Engineer: The binder covers a mostly helical surface of a phasin protein from Bauldia litoralis, where acidic, small polar and hydrophobic side chains mix.

The target sequence is: MKDFDDFVADVLEGVKALAVGALKDYTQQLTTDAGSFLESTQEKVERWGNALAEGQLTAQEFSFLMKSQKDLAILASLAAAGITAARLKRLRDDLMELIIGRAIGFFAPGG

The starting nanobody is: EVQLVESGGGVVQPGGSLRLSCVASRIPISILKMAWYRQTPGNQRDWLATITRSSKTKYADSVKGRFTVSRDNAKNTVYLQMNSLRPEDTALYYCRDEILDYWGQGTLVTVSS

In silico complex, binder last:
């Protein structure tokens, strides 16, 4: 059985890898915003992740459902740190792709 | 940067109790796995207890049954309740953020008669 606490930790490790270049000094904010998104969507992500693991969703269907939640990734900590709206939009997309990829590997690792 | 500040250390008699606090800033502990460690002079830091974001806990055998880790997300604080203290529990106690690997500066606990 997969533990959502372990999934959150795995995602946050991946988020540290996104904090490169100009974003290196914003690791705390990016981590906070990613964690907040996962907190707010936990029930859905667990439900869809379990369905993926049981073969009731394809990876494409899972990705579609996850992307429908993208607007809940408000990135308030990054916005308060002065990250522009245009960059926030790109980070939202990047964060979502990271989370989807990690979730597929976490919930359905062997295919 | 994440800052972790421990408090609540002091001098206590054997068999006594203390409650340590670790206040975090600049990141909500609600998303973090947090841990307590202790260190005696000349030794490496020893792991004592871990608490996950959902409040699941693990303990080192040396403190199991005597120490309890807990969290209060509204206060952004992790606690270590230490009961039945022994002289060998004398140490500098640290909290740690297990996601970003930040440490507090520690709080001293002395158990002596």
């Amino acid at each position: 059985m997969k533990d959502f606490d372990d999934f959150v930790a795995d995602v946050l490790e991946g988020v540290k890898a996104l904090a490169v270049g100009a974003l290196k000094d914003y690791t705390q904010q990016l981590t906070t915003d990613a964690g907040s998104f996962l907190e707010s969507t936990q029930e859905k992500v667990e439900r869809w992740g379990n369905a993926l693991a049981e073969g009731q969703l394809t990876a494409q269907e899972f990705s579609f459902l996850m992307k429908s939640q993208k607007d809940l990734a408000i990135l308030a900590s990054l916005a308060a740190a002065g990250i522009t709206a245009a960059r926030l939009k790109r980070l939202r997309d990047d964060l979502m792709e990271l989370i989807i990829g990690r979730a597929i590997g976490f919930f359905a690792p062997g295919g | 940067e994440v800052q972790l500040v421990e408090s609540g250390g002091g001098v206590v008699q054997p068999g006594g109790s203390l409650r340590l606090s670790c206040v975090a800033s600049r990141i909500p502990i609600s998303i973090l796995k947090m841990a307590w460690y202790r260190q005696t002079p000349g030794n490496q830091r020893d792991w004592l207890a871990t608490i996950t974001r959902s409040s699941k806990t693990k303990y080192a055998d040396s403190v199991k049954g005597r120490f309890t880790v807990s969290r209060d997300n509204a206060k952004n604080t992790v606690y270590l309740q230490m009961n039945s203290l022994r002289p060998e529990d004398t140490a500098l106690y640290y909290c740690r953020d297990e996601i970003l690997d930040y440490w507090g500066q520690g709080t001293l606990v002395t158990v002596s008669s």

How do they meet?

Analyst: Numbering runs sequentially along each chain, without an antibody scheme, and residues are the binder's unless I assign them to the target. CDR1 lies against target Thr31, Thr32 and Gly35, CDR2 gathers around target Asp5, and CDR3 reaches target Ala9, Leu12 and Lys16. Every structure and binding verdict here comes from computation, not experiment.

Engineer: What does p.Ser30Arg+p.Ile31Leu do in CDR1?

Analyst: Predicted affinity increases, making this the best design so far. Ser30 only grazes target Glu39, whereas the long, positive Arg30 forms a salt bridge with it and hydrogen-bonds to target Ser36. Leu31 keeps isoleucine's contacts with target Thr32 and Gly35 but loses target Thr31. The charge pair plausibly helps, though neither mutation is tested alone here.

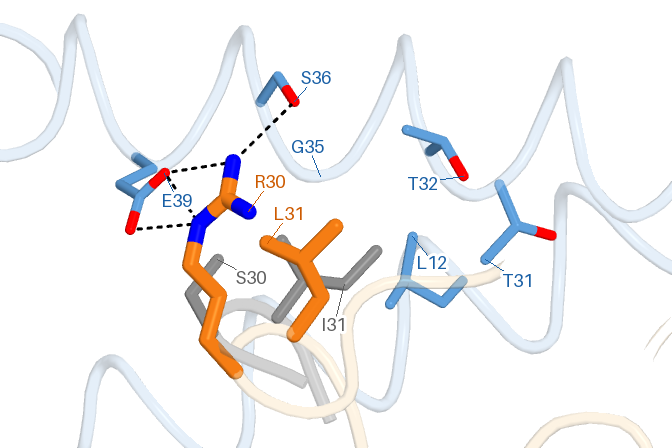
p.Ser30Arg+p.Ile31Leu near target Thr32, Gly35, Ser36 and Glu39, with old side chains gray, new ones orange and target residues blue. These views use one predicted model apiece and draw its polar contacts as dashes; the discussion ignores those that don't recur across predictions.

Engineer: And p.Arg30Gly on that design?

Analyst: It is predicted to bind more weakly, so Arg30 stays. Glycine has no side chain to reach target Ser36 or Glu39. Arg53 picks up a salt bridge to that glutamate, apparently without making up the loss.

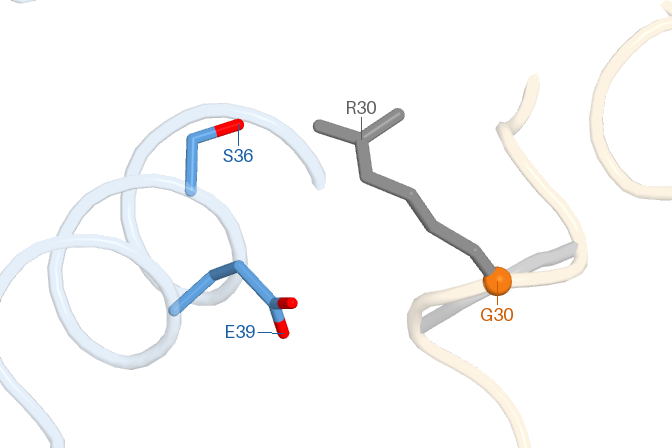
p.Arg30Gly beside target Ser36 and Glu39.

Engineer: How does p.Leu31Tyr+p.Leu100Gln compare?

Analyst: The pair is predicted to be tolerated, with no real gain, and is not kept. Tyr31 trades target Thr32 for target Ser36 and Glu39. In CDR3, Gln100 hydrogen-bonds to target Thr31, replacing leucine's contacts with target Lys16 and Thr31. Arg30 loses its hydrogen bond, so gains and losses may cancel.

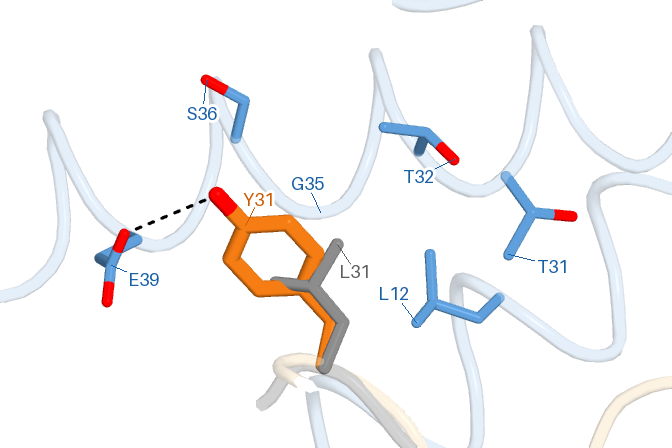
p.Leu31Tyr near target Thr32, Gly35, Ser36 and Glu39.

Engineer: What about p.Ile27Lys+p.Asp101Tyr?

Analyst: That is predicted to be severely damaging and is dropped. In the best design so far, Ile27 rests against target Thr31 and Asp101 forms a salt bridge with target Lys16. Both mutations alter charge, but the variant cannot be placed reliably, so contacts cannot explain the result.

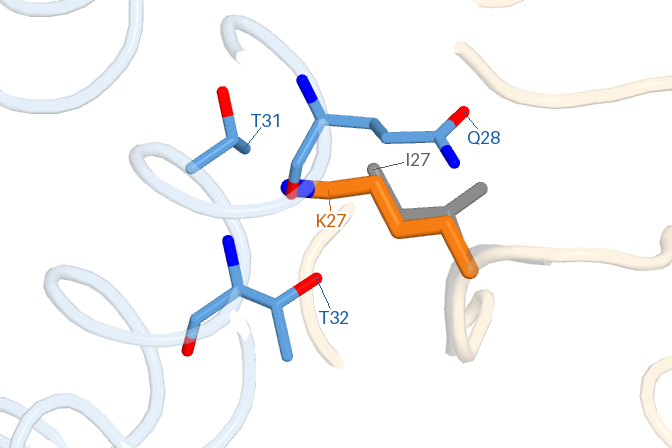
p.Ile27Lys near target Gln28, Thr31 and Thr32, with the variant laid onto the earlier design's pose.

Engineer: What comes of p.Arg26Tyr+p.Leu100Phe?

Analyst: It is a poorer predicted binder and is set aside. Position 26 in CDR1 only brushes target Gln28 either way. Phe100 retains target Lys16 and Thr31 and adds target Thr27, so the contacts give no clear reason for the decline.

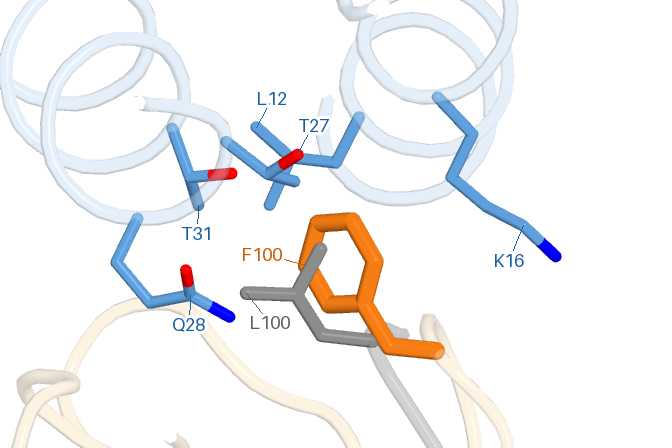
p.Leu100Phe among target Lys16, Thr27 and Thr31.

Engineer: And p.Ile27Leu+p.Leu100Met?

Analyst: The modelled interface improves, and this becomes the best design so far. Both positions lose target Thr31: Leu27 just skims target Gln28, and Met100 keeps target Lys16. Elsewhere, Arg26 settles against target Gln28, Leu31 reaches target Glu39, and Lys56 pairs with target Asp5. The benefit may therefore be indirect.

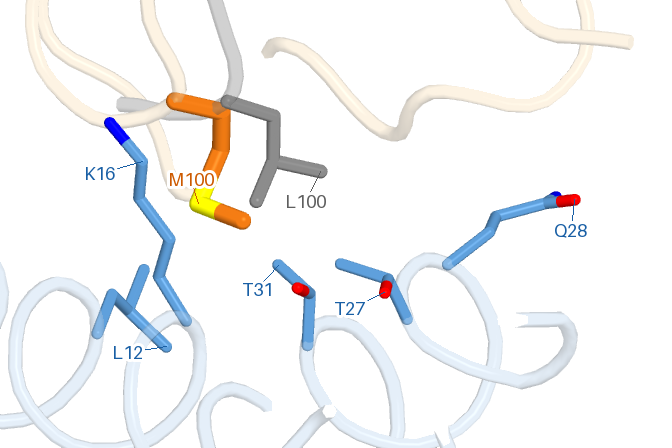
p.Leu100Met near target Lys16, Thr27, Gln28 and Thr31.

Engineer: What happens with p.Leu32Phe in CDR1?

Analyst: Predicted affinity increases sharply, and Phe32 is carried forward. Leucine scarcely reaches target Leu12 and Thr31, while the larger ring lies against both. Met100 also gains target Thr27 and Gln28, although some contacts elsewhere lapse. The ring probably fills space between the target's leucine and the methyl-bearing threonine.

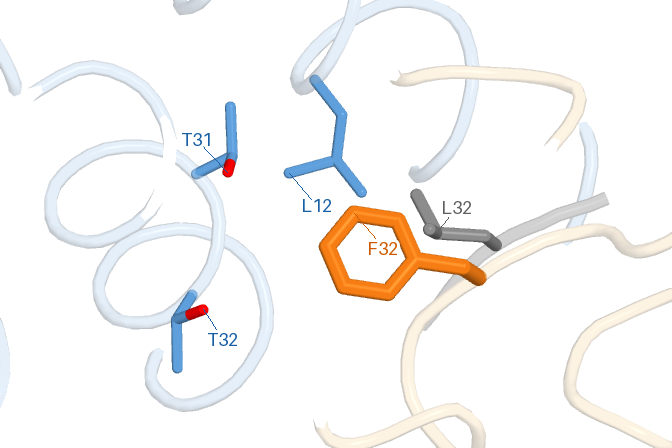
p.Leu32Phe beside target Leu12, Thr31 and Thr32.

Engineer: How does p.Leu27Ile+p.Arg53Gln fare?

Analyst: The design is predicted to bind more weakly and is not adopted. Ile27 sits closer against target Gln28. In CDR2, Arg53 lies along target Asp5 and Val8, forms a salt bridge with that aspartate and hydrogen-bonds to target Gln42. Shorter, neutral Gln53 makes only glancing contacts, the likelier cause.

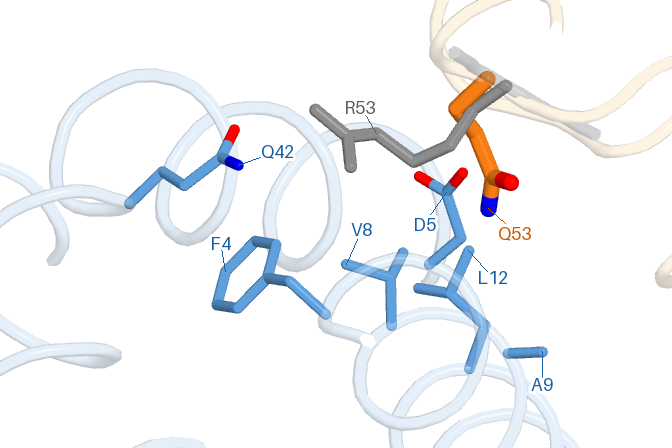
p.Arg53Gln near target Asp5, Val8 and Gln42.

Engineer: What about p.Leu27Ala+p.Thr52Gly?

Analyst: The modelled interface deteriorates greatly, so both are discarded. Ala27 makes closer contact with target Gln28, but Gly52 loses threonine's hydrogen bond and packing with target Asp5. Lys56 loses its salt bridge there too, suggesting that the CDR2 contacts support one another, though Ala27 may share the cost.

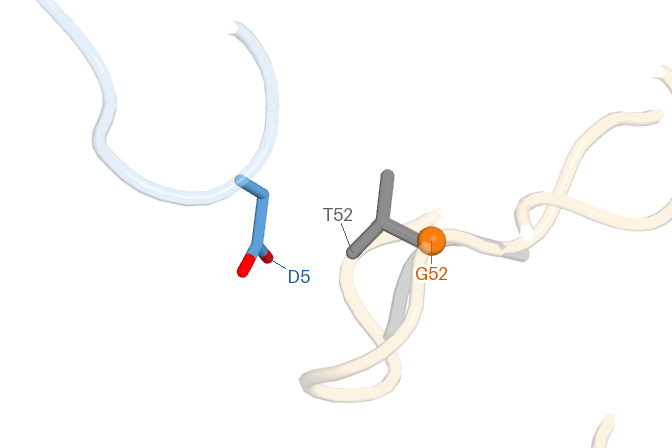
p.Thr52Gly beside target Asp5.

Engineer: And p.Leu27Glu+p.Glu98Tyr?

Analyst: Predicted affinity decreases, and the best design so far stands. Before and after, position 27 only grazes target Gln28, and position 98 in CDR3 only grazes target Glu13. Neighbouring contacts shift both ways, leaving no clear explanation.

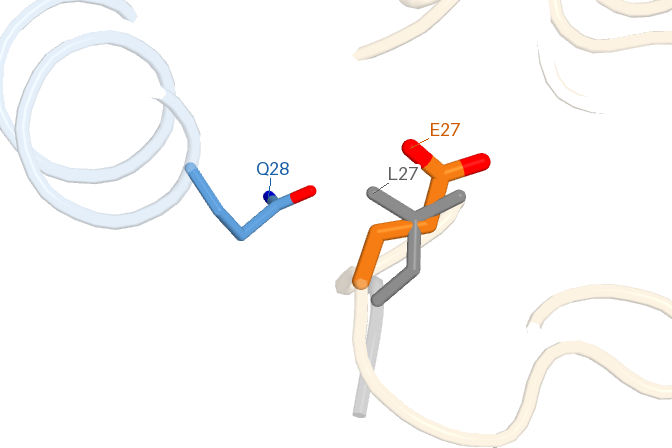
p.Leu27Glu beside target Gln28.

Engineer: What does p.Leu27Met+p.Phe32Tyr do?

Analyst: It is predicted to be advantageous and becomes the best design so far. Tyr32 preserves the ring's contacts with target Leu12 and Thr31, and adds hydrogen bonds to target Thr31 and Thr32, including the latter's backbone. Met27 fits against target Gln28, and Arg30 regains target Ser36. A hydroxyl-bearing ring seems suited to this partly polar patch, but the credit cannot be divided.

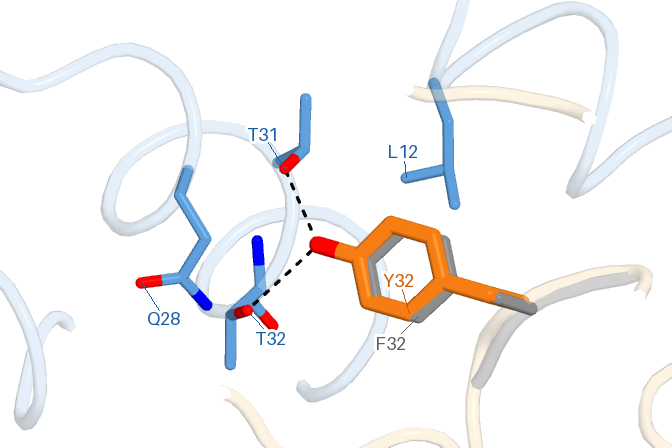
p.Phe32Tyr near target Leu12, Thr31 and Thr32.

Engineer: How about p.Ile99Phe in CDR3?

Analyst: It is a much poorer predicted binder, so Ile99 remains. Isoleucine contacts target Ala9, Leu12 and Glu13. The ring gives up target Ala9 and adds target Lys16 and Thr31, keeping the backbone hydrogen bond to that lysine. Met100 loses target Lys16, and CDR2's hold on target Asp5 loosens. The extra bulk may displace the binder.

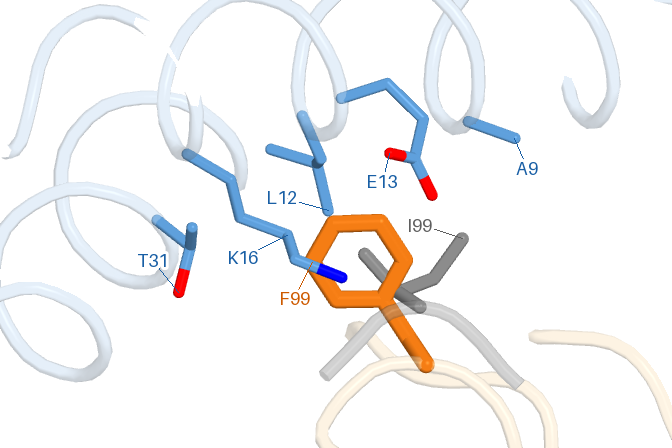
p.Ile99Phe among target Ala9, Leu12, Glu13, Lys16 and Thr31.

Engineer: And p.Ser54Asn in CDR2?

Analyst: Predicted affinity falls steeply, and serine is retained. Its side-chain hydrogen bond to target Asp5 gives way to a backbone bond and packing. Lys56 loses its salt bridge to that aspartate, and Met100 loses target Lys16. This spot probably suits a small hydroxyl better than a larger amide.

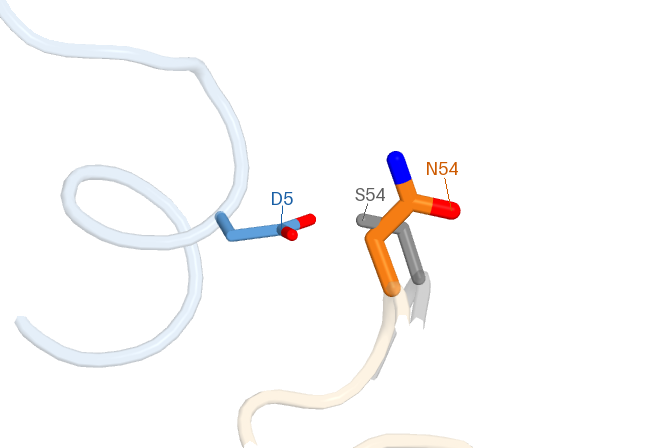
p.Ser54Asn beside target Asp5.

Engineer: What is the result of p.Tyr32Leu+p.Arg53Ile?

Analyst: The design is predicted to bind far more weakly and is dropped. It removes the ring at target Leu12 and Thr31 and the charge facing target Asp5. Either loss could matter, but with no dependable binding arrangement, new contacts cannot be read.

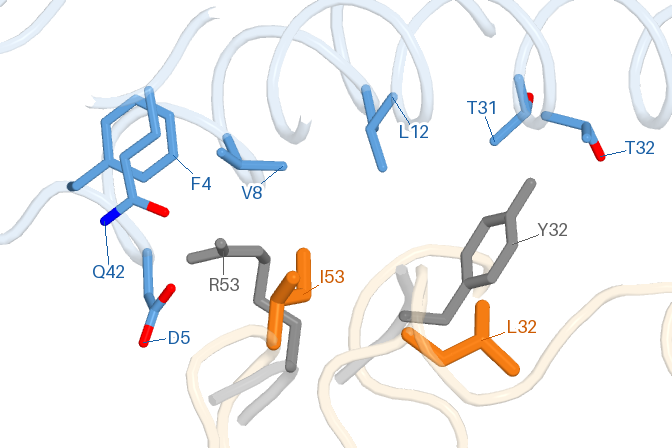
p.Tyr32Leu+p.Arg53Ile near target Asp5, Val8, Leu12 and Thr31.

Engineer: And p.Tyr32Leu+p.Thr52Ser?

Analyst: This pair is predicted to be very damaging and is not kept. Leu32 hardly reaches target Leu12 and Thr31 and cannot supply tyrosine's hydrogen bonds. Ser52 still hydrogen-bonds to target Asp5 but loses threonine's packing. Given the earlier gain from phenylalanine, the missing ring is the stronger suspect.

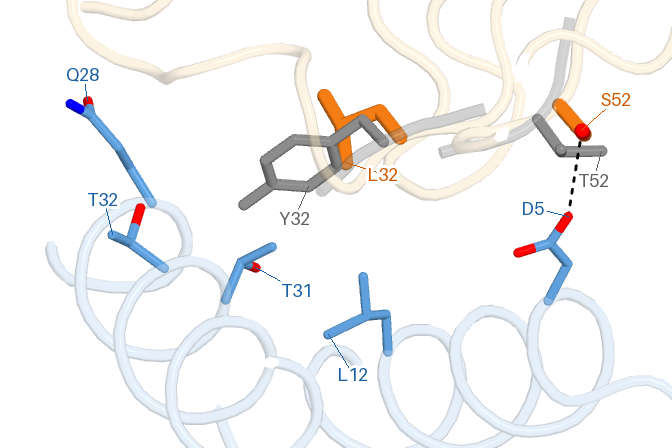
p.Tyr32Leu+p.Thr52Ser near target Asp5, Leu12, Thr31 and Thr32.

Engineer: What about p.Leu31Ala+p.Tyr102Thr?

Analyst: The modelled interface deteriorates markedly, so neither carries forward. Leu31 spans target Thr32, Gly35, Ser36 and Glu39, while alanine reaches only the glycine. Position 102 in CDR3 loses a faint contact with target Gln28. Lost coverage at position 31 is a plausible cause, consistent with bulky tyrosine being tolerated there in another pair.

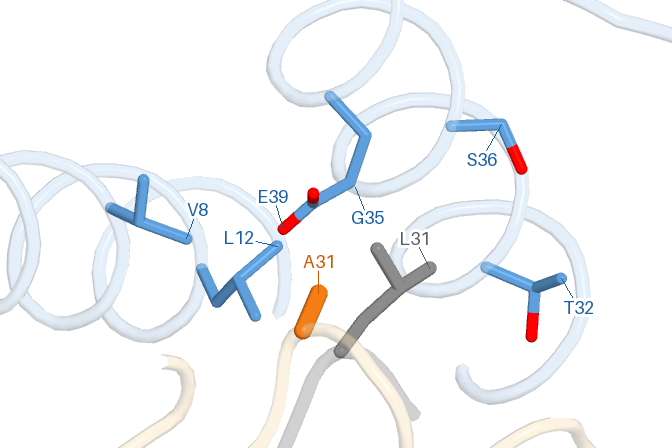
p.Leu31Ala near target Thr32, Gly35, Ser36 and Glu39.

Engineer: How does p.Pro28Val+p.Tyr32Leu compare?

Analyst: It is a far poorer predicted binder and is set aside. Pro28 rests on target Thr32, which valine only brushes. Leu32 again lacks tyrosine's packing and hydrogen bonds, and Met27 and Met100 both lose target Gln28. Proline may steady CDR1, but its contribution cannot be separated from the ring's.

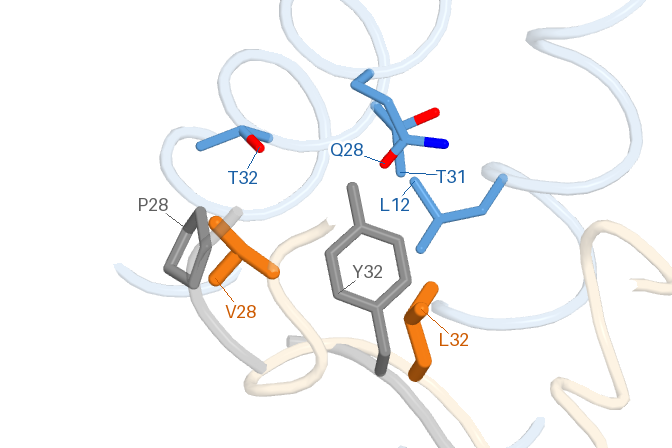
p.Pro28Val+p.Tyr32Leu near target Leu12, Gln28, Thr31 and Thr32.

Engineer: And p.Leu31Lys+p.Met100Arg?

Analyst: Predicted affinity decreases drastically, and the pair is discarded. Positive charges replace Leu31, which covers target Gly35 and its neighbours, and Met100, which contacts target Lys16, Thr27, Gln28 and Thr31. Repulsion from that lysine is conceivable, but the variant's placement is too uncertain to tell.

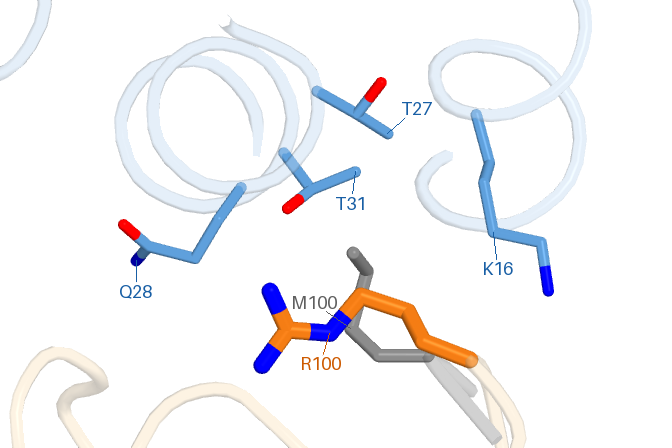
p.Met100Arg near target Lys16, Thr27, Gln28 and Thr31, with the variant laid onto the earlier design's pose.

Engineer: Which design comes out best overall?

Analyst: The one carrying p.Ile27Met+p.Ser30Arg+p.Ile31Leu+p.Leu32Tyr+p.Leu100Met relative to the start. It is predicted to bind far more tightly than the starting nanobody, with a confidently modelled interface.

Its sequence is: EVQLVESGGGVVQPGGSLRLSCVASRMPIRLYKMAWYRQTPGNQRDWLATITRSSKTKYADSVKGRFTVSRDNAKNTVYLQMNSLRPEDTALYYCRDEIMDYWGQGTLVTVSS

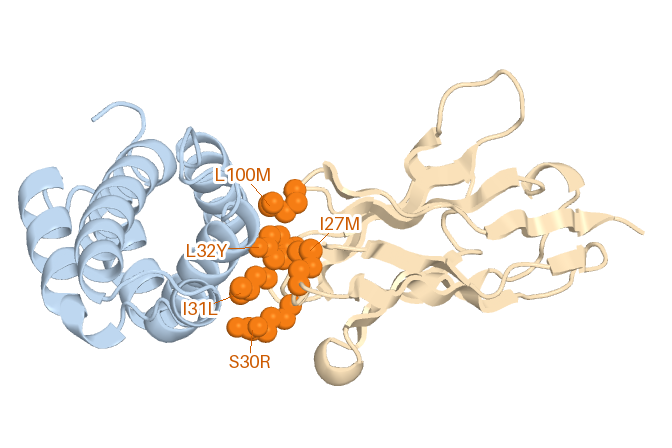
The whole final complex, with the target pale blue, the binder pale orange and side chains that differ from the start as orange spheres.

Engineer: What does this target want from a binder?

Analyst: In CDR1, the predictions favor an aromatic ring at position 32 against target Leu12 and Thr31, with tyrosine also bonding to the threonines. They favor arginine at 30 for target Ser36 and Glu39, and a substantial uncharged side chain at 31 over target Gly35. Around target Asp5, they favor the hydroxyls of Thr52 and Ser54 alongside the positive charges of Arg53 and Lys56. In CDR3, they favor compact, hydrophobic Ile99 against target Ala9 and Leu12. Flexible methionines fit at 27 and 100, though that evidence comes only from paired mutations.

The predictions argue against glycine at 30, leucine at 32, asparagine at 54 and phenylalanine at 99. Less certainly, they discourage charges at 27, 31 or 100, shrinking 31 or 52, and removing Arg53.